Mutants of a minibinder against Treponema CheW

The target was the chemotaxis protein CheW from an unclassified Treponema, or possibly one domain of it.

Target sequence: MDNGEIGVTDGNQYLTFDIGEERYAVKVASVEVVLEMAAVTRVPKCPPHIRGVINHRGSVVPVVDLRVVFGLEPAELSAGASVIVSQVKFEGEILTAGVLADAVQEVVEIDEGFMEPPPSFGSRMDGKFVQGIGKRGNDFVILLDLESALSAASGAKDRI

Starting binder sequence: SNPFIREYYYILALAGLNAVQNGEPVSKWYGGLSKKEIERALEELKKVDEEDYEILYRAIYLN

Here is the predicted structure of the unmutated complex.
């Protein structure tokens, strides 16, 4: 092992986390911090997919519960629940959003050669929120297109 | 524009309204929420949803 070559400038590292019975991942380069659920303040009259807000670096950041988009039942959050605070980009604008997770696991490396296309039969999850399926040993991780998932959560009003 | 952008600024403005309705000073909104950020959120909301902007502006400032 000559130099410990780091082969990629593209950021193959992902933060893995659980929602329901599935494991998801987002690019770690987009993650600013992971916070405890206790930091979230409920805001009355928010849409169902908005759990509340947090104060991140003096700014108000909405916290999104993606269970609505994934077709999952509401669940009580355990003491281990977390908020993944991530940068997201829409039409050239960078915003900061929190994503609710049942548990945050670890940072892993997922090479593109170990990605599979999203399953065509995954009707519970619209394929447009899934960049791919990463394989790590005997486990699978859903590579989440976070921007697409957030858009779908907010955009119940599509054009007809 | 993207529906998350509109909702983002709507939620920020709604957080400001909630603080006003609870009688909290602006300097204590949600652990130090800046008045500038609420005003900015309202300005951005106006660009993409003037109806919601007017409702929230009146609720926050005009009672």
């Amino acid at each position: 092992m000559d130099n410990g070559e780091i082969g990629v400038t593209d950021g193959n590292q992902y933060l893995t986390f659980d929602i329901g019975e599935e494991r998801y991942a987002v690019k770690v380069a987009s993650v600013e911090v992971v916070l405890e659920m206790a930091a979230v303040t409920r805001v009355p009259k928010c849409p169902p997919h908005i759990r509340g807000v947090i104060n991140h670096r003096g700014s108000v950041v909405p916290v999104v519960d993606l269970r609505v988009v994934f077709g999952l039942e509401p669940a009580e959050l355990s003491a281990g629940a977390s908020v993944i605070v991530s940068q997201v980009k829409f039409e050239g604008e960078i915003l900061t959003a929190g994503v609710l997770a049942d548990a945050v696991q670890e940072v892993v490396e997922i090479d593109e050669g170990f990605m599979e296309p999203p399953p065509s039969f995954g009707s519970r999850m619209d394929g447009k929120f899934v960049q791919g399926i990463g394989k790590r040993g005997n486990d699978f991780v859903i590579l989440l297109d976070l921007e697409s998932a957030l858009s779908a959560a907010s955009g119940a009003k599509d054009r007809i | 524009s993207n529906p998350f952008i509109r909702e983002y600024y709507y939620i920020l403005a709604l957080a400001g309204l909630n603080a006003v309705q609870n009688g909290e000073p602006v300097s204590k909104w949600y652990g130090g929420l800046s008045k500038k950020e609420i005003e900015r959120a309202l300005e951005e909301l106006k660009k993409v949803d003037e109806e919601d902007y007017e409702i929230l502006y009146r609720a926050i400032y005009l009672n």

All structures and effects on binding described here were computed, not measured.

The first mutant combined Phe4Ser and Glu37Asp. In the starting design, the initial incumbent, Phe4 on helix 1 lay against target Phe90, Leu95, Ala97, Leu150 and Ser154, while Glu37 on helix 3 hydrogen-bonded to target Ser59. Predicted binding went down sharply. No reliable complex emerged, perhaps because serine left a largely hydrophobic patch uncovered, though the shorter acid may also have mattered.

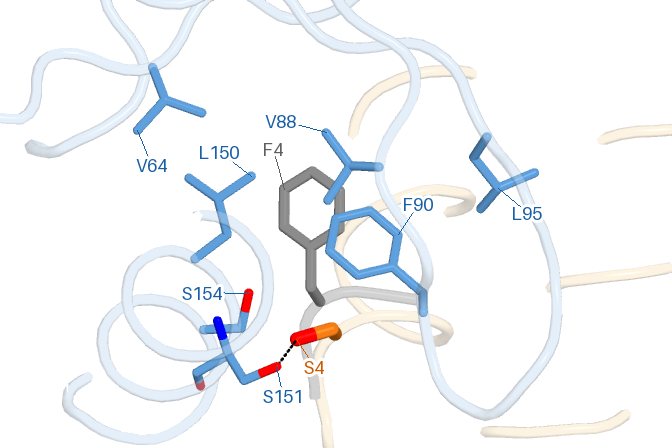
Phe4Ser near target Phe90, Leu95 and Leu150, with the old side chain gray, the new one orange and target residues blue. In every panel, a dashed line is a polar contact in that particular model; the text goes by what most predictions agree on, which may be fewer bonds.

Phe4Gln was paired with Ile5Arg, replacing neighboring binder residues that both touched target Phe90. The pair was expected to lower affinity greatly. The binder could not be placed with confidence, plausibly because both hydrophobic partners of that ring had become long, polar side chains.

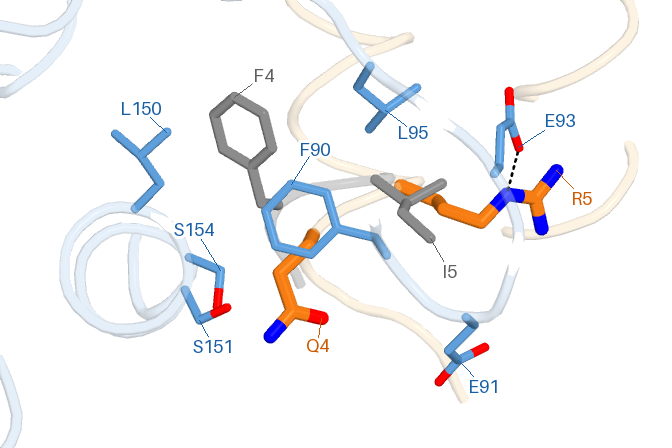
Phe4Gln and Ile5Arg with target Phe90, Glu91, Glu93 and Leu95.

Tyr8Glu and Ala15Glu fell further along helix 1, where Tyr8 rested on target Pro62 and Leu95 and Ala15 grazed target Val43 and Val60. The modelled interaction suffered badly, and no dependable pose was found. Burying carboxylates against nonpolar side chains costs them their water with little in return, a likely problem at either site.

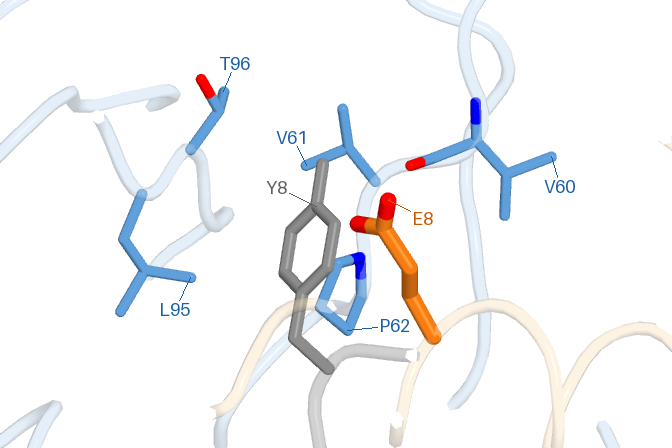
Tyr8Glu with target Val60, Pro62 and Leu95.

Glu7Met and Glu37Arg replaced binder acids that made hydrogen bonds, Glu7 to target His49 and Ser154 and Glu37 to target Ser59. Together they made for a much worse predicted binder. Met7 touched target Pro47 and Ser154 without hydrogen bonding, and Arg37 bonded to the backbone of target Gly58 instead of Ser59. Losing the original polar pairings probably hurt, although the blame could not be divided.

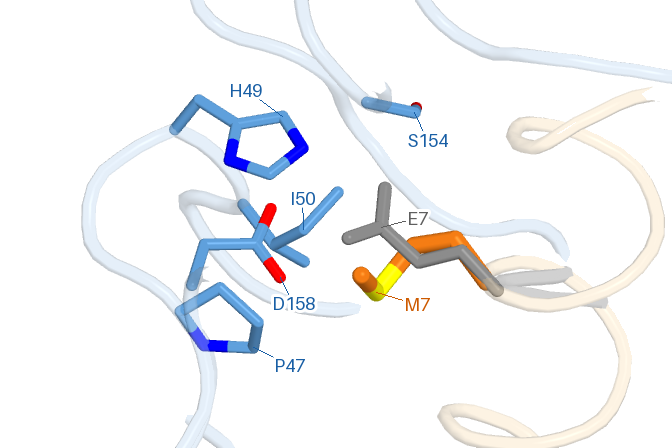
Glu7Met with target Pro47, His49, Ile50 and Ser154.

Ser1Asn, Leu14Tyr and Ala15Asn came together. Binder Ser1 only brushed target Glu91, Leu14 lay on target Val43, Lys45 and Cys46, and Ala15 sat at the edge of the target's valines. Computed binding fell steeply. With no trustworthy pose to inspect, crowding by tyrosine and a polar amide facing the valines were only possible explanations.

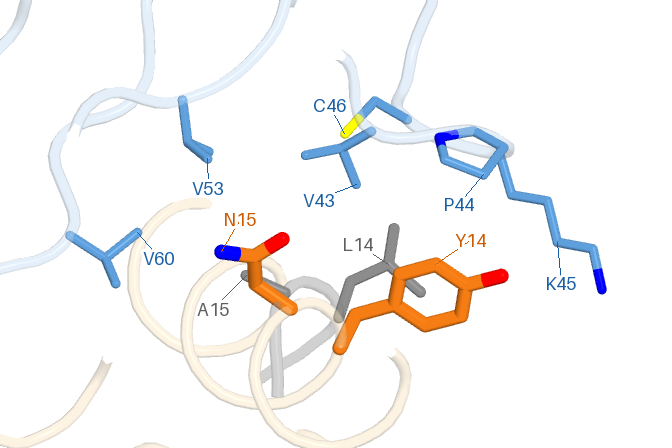
Leu14Tyr and Ala15Asn with target Val43, Lys45, Cys46 and Val60.

Phe4Asn, Tyr8Ala and Glu37His replaced the binder rings flanking target Leu95 and the acid bonded to target Ser59. The set was expected to lower affinity by a wide margin. The binding mode was again uncertain, and removing both rings presumably stripped away too much hydrophobic surface.

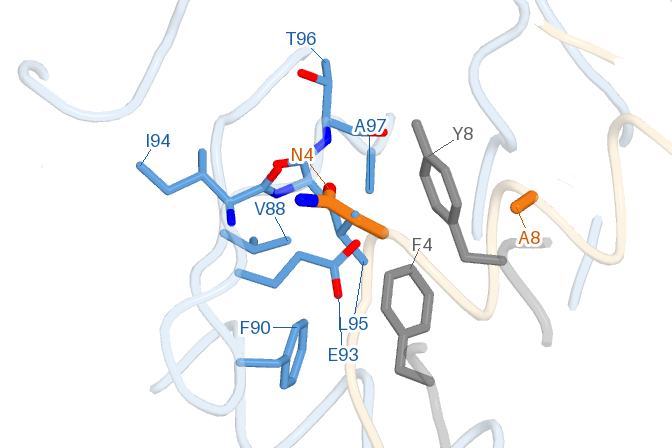
Phe4Asn and Tyr8Ala, laid onto the earlier design's pose, with target Phe90, Leu95 and Ala97.

Phe4Thr was combined with Ile11Val, at a helix 1 position that had contacted target Cys46, Ile50 and Pro62. The predicted interaction was essentially unaffected, and the incumbent stayed. Val11 kept those partners, while Thr4 still touched target Phe90 and added a hydrogen bond to target Ser154. That bond may have offset the lost packing, showing that position 4 could sometimes do without a ring.

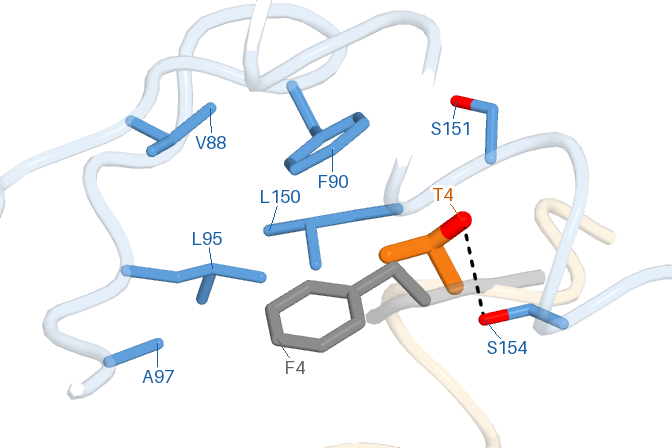
Phe4Thr with target Phe90, Leu95, Leu150 and Ser154.

Ile11Leu, Gly32Lys and Ser34Leu altered the same helix position and the loop after helix 2. Binder Gly32 had skimmed target Asn55 and Gly58, and Ser34 had skimmed Gly58. The mutations made for a worse binder in the prediction. Leu11 retained only target Ile50, and neither new loop residue held a steady contact. Nearby, binder Leu33 left target Val60 and Glu37 lost its hydrogen bond, so a disturbed loop may have contributed.

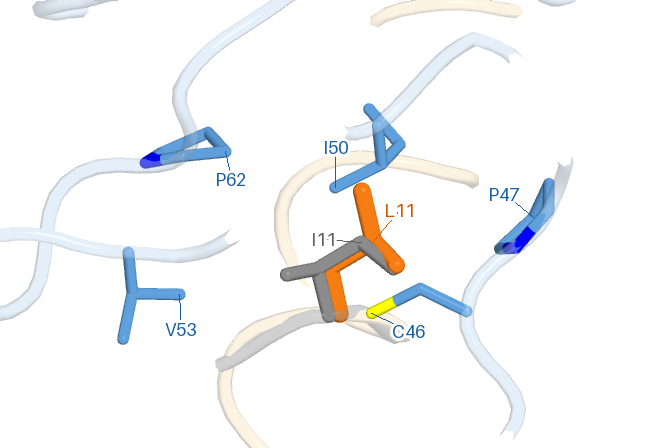
Ile11Leu with target Cys46, Ile50 and Pro62.

Ile11Leu was then tried with Glu37Lys, changing the binder's contact with target Cys46, Ile50 and Pro62 and its bond to Ser59. Modelled binding went down. This time Leu11 reached target Val43, Ile50, Val53 and Pro62, but binder Leu12 came off Pro62, and Lys37 bonded to the target's Gly58 backbone. Leucine's different branching may have fitted poorly despite its wider reach, or the charge reversal may have been responsible.

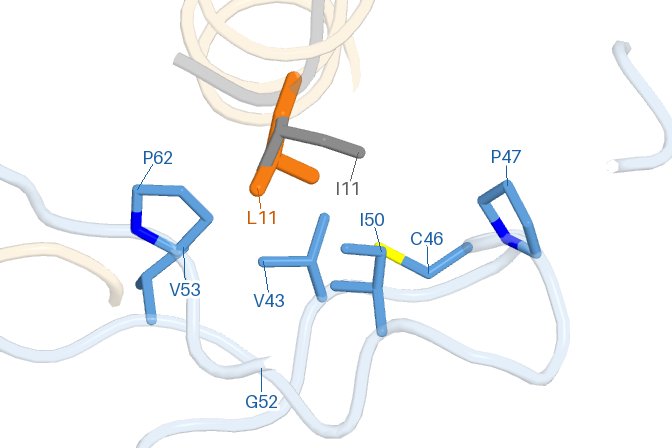
Ile11Leu with target Val43, Ile50, Val53 and Pro62.

Phe4Ile and Glu7Gln changed the binder ring beside target Phe90 and Leu150 and the acid bonded to target His49 and Ser154. They were expected to lower affinity severely, and the complex could not be modelled reliably. Hydrophobicity alone at position 4 may have been insufficient, or the charge at position 7 may have mattered.

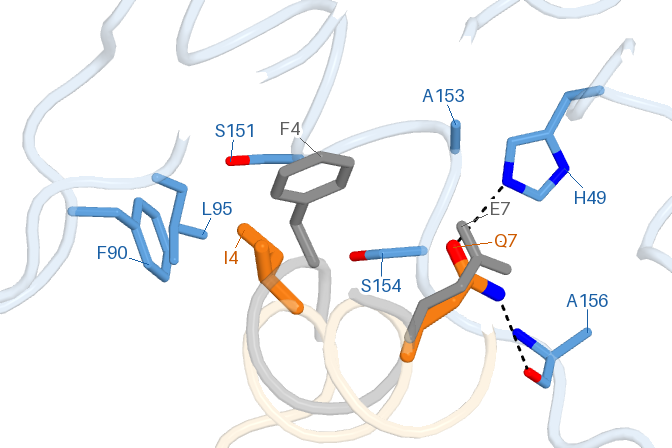
Phe4Ile and Glu7Gln with target His49, Phe90, Leu95 and Ser154.

Asn2Tyr, Tyr8Ile and Ala15Tyr formed another mutant. Binder Asn2 had touched target Phe90 and hydrogen-bonded to Glu91 and Ser151, Tyr8 had covered target Pro62 and Leu95, and Ala15 had made only glancing contact. The computed interaction was about the same, so the starting design remained the incumbent. Tyr2 bonded to target Glu91, Ile8 kept only Leu95, and Tyr15 settled on Val53 and Val60. New packing at position 15 may have balanced losses elsewhere.

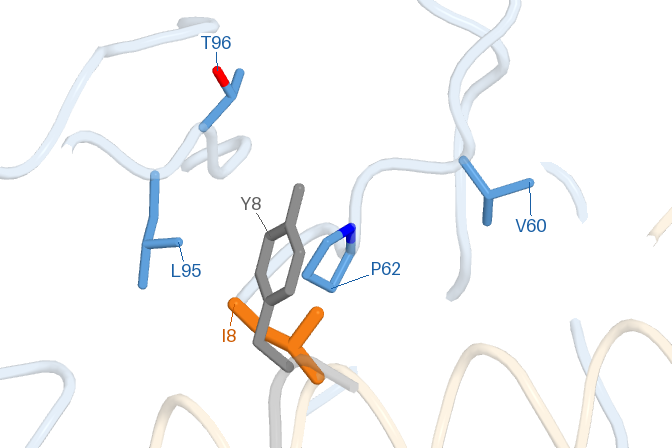
Tyr8Ile with target Val60, Pro62 and Leu95.

Tyr8Phe and Ala15Leu, at those same helix 1 sites, were joined by Tyr30Arg on helix 2. Binder Tyr30 had lain on target Thr41 and Val53, with a backbone hydrogen bond to Asn55. The trio made for a far better predicted binder and became the incumbent. Phe8 contacted target Val60, Pro62 and Leu95, Leu15 contacted target Val43, Val53 and Val60, and Arg30 had no lasting partner. Binder Asp52 also gained a salt bridge to target Lys45. A better match to the nonpolar surface seemed likely, but this mutant alone could not show which mutation helped.

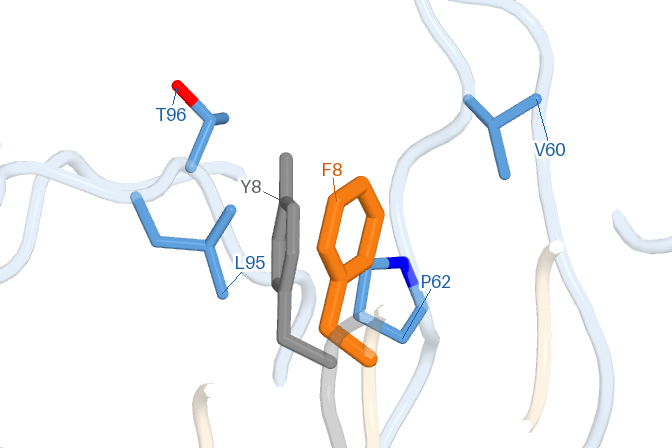
Tyr8Phe with target Val60, Pro62 and Leu95.

Pro3Ala and Gly31Ser were made on this new incumbent, where binder Pro3 touched target Ser154 and Gly155 and Gly31 had no regular contact. Predicted binding stayed roughly put, and neither mutation was kept. Ala3 still met target Ser154 and Ser31 remained unengaged, suggesting that both positions were peripheral.

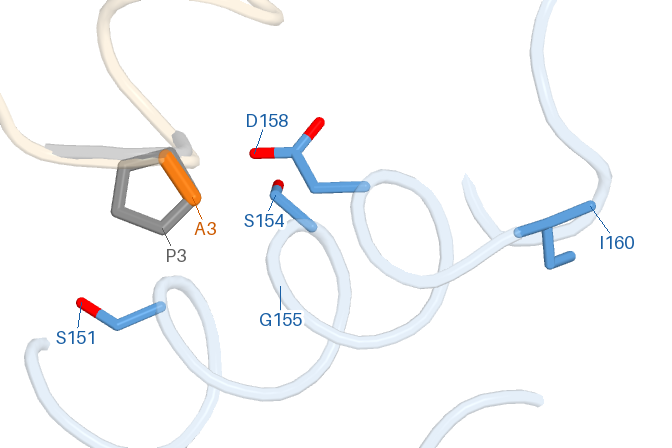
Pro3Ala with target Ser151, Ser154 and Gly155.

Phe4Met and Ile11Leu followed. In the incumbent, Phe4 reached target Pro62 and Val64 as well as its original partners, and Ile11 touched target Cys46 and Ile50. The pair was expected to lower affinity considerably. No convincing pose was obtained even though both replacements were hydrophobic, which hinted that shape mattered at one or both sites.

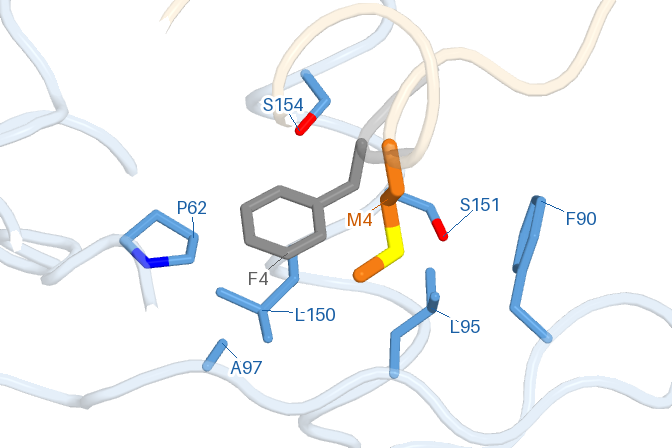
Phe4Met with target Pro62, Phe90, Leu95 and Leu150.

Leu15Ala and Arg30Tyr restored the starting residues where binder Leu15 had covered target Val43, Val53 and Val60 and Arg30 had been unengaged. The modelled interaction benefited, and this mutant became the incumbent. Ala15 still reached target Val53 and Val60, Tyr30 only brushed target Gly58, and binder Tyr9 regained a hydrogen bond to target Glu93. These contacts did not clearly explain the gain. The reversions did, however, isolate Tyr8Phe as the sole difference from the start. Removing its hydroxyl probably spared a polar group from burial against nonpolar target residues.

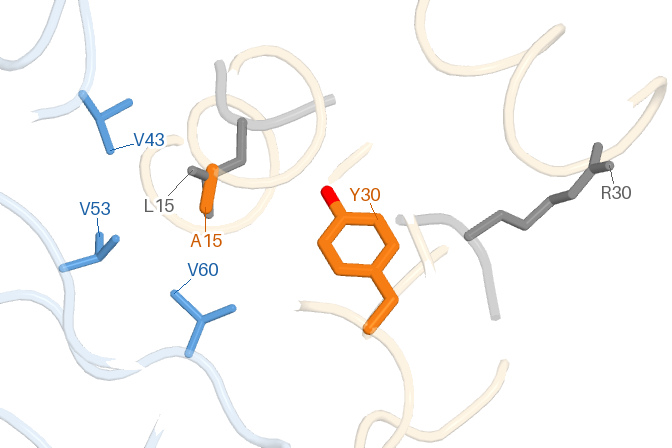
Leu15Ala and Arg30Tyr with target Val43, Val53 and Val60.

Phe4Trp and Lys28Thr were applied to that design. Binder Phe4 sat against target Phe90, Leu95, Ala97 and Leu150, and Lys28 on helix 2 made a backbone hydrogen bond to target Asn55. The mutations made for a much worse predicted binder. Trp4 kept Phe90 and Leu150 but traded Leu95 and Ala97 for target Ile50, Pro62 and Val64. Thr28 lost touch with the target, and binder Trp29 came away from target Ile54 and Asn55. Either the larger ring or the mutation in helix 2 could have unseated the binder.

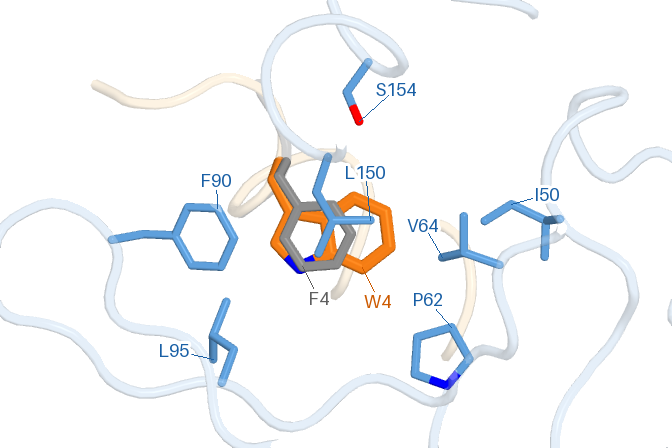
Phe4Trp with target Ile50, Pro62, Val64, Phe90 and Leu150.

The best design overall was therefore the starting binder carrying only Tyr8Phe, with a confidently modelled interface and far better predicted binding than the start.

Final binder sequence: SNPFIREFYYILALAGLNAVQNGEPVSKWYGGLSKKEIERALEELKKVDEEDYEILYRAIYLN

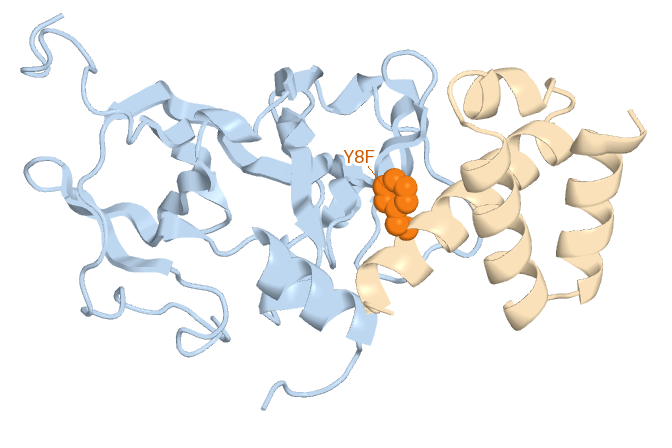
The whole final complex, with the target pale blue, the binder pale orange and the side chain that differs from the start shown as orange spheres.

For this target, the predictions favored a well-fitted hydrophobic face on binder helix 1. The clearest preference was for phenylalanine over tyrosine at position 8, against target Pro62 and Leu95. Phenylalanine was also the safest choice at position 4, against target Phe90, Leu95, Ala97 and Leu150, where only threonine appeared in a mutant that held level. Position 11 suited the beta-branched isoleucine or valine near target Cys46, Ile50 and Pro62, and alanine was enough at position 15. Binder Ile5, Leu12, Leu14 and, on helix 2, Trp29 completed the packing.

Around that face, the favored design kept hydrogen bonds from Glu7 to target His49 and Ser154 and from the Lys28 backbone to target Asn55. Salt bridges linked binder Arg40 to target Glu93 and binder Asp52 to target Lys45. The predictions argued against acids at positions 8 and 15, leucine at 11, and replacing Glu7 or Glu37, although these mutations always came with others and so were not individually shown to be harmful.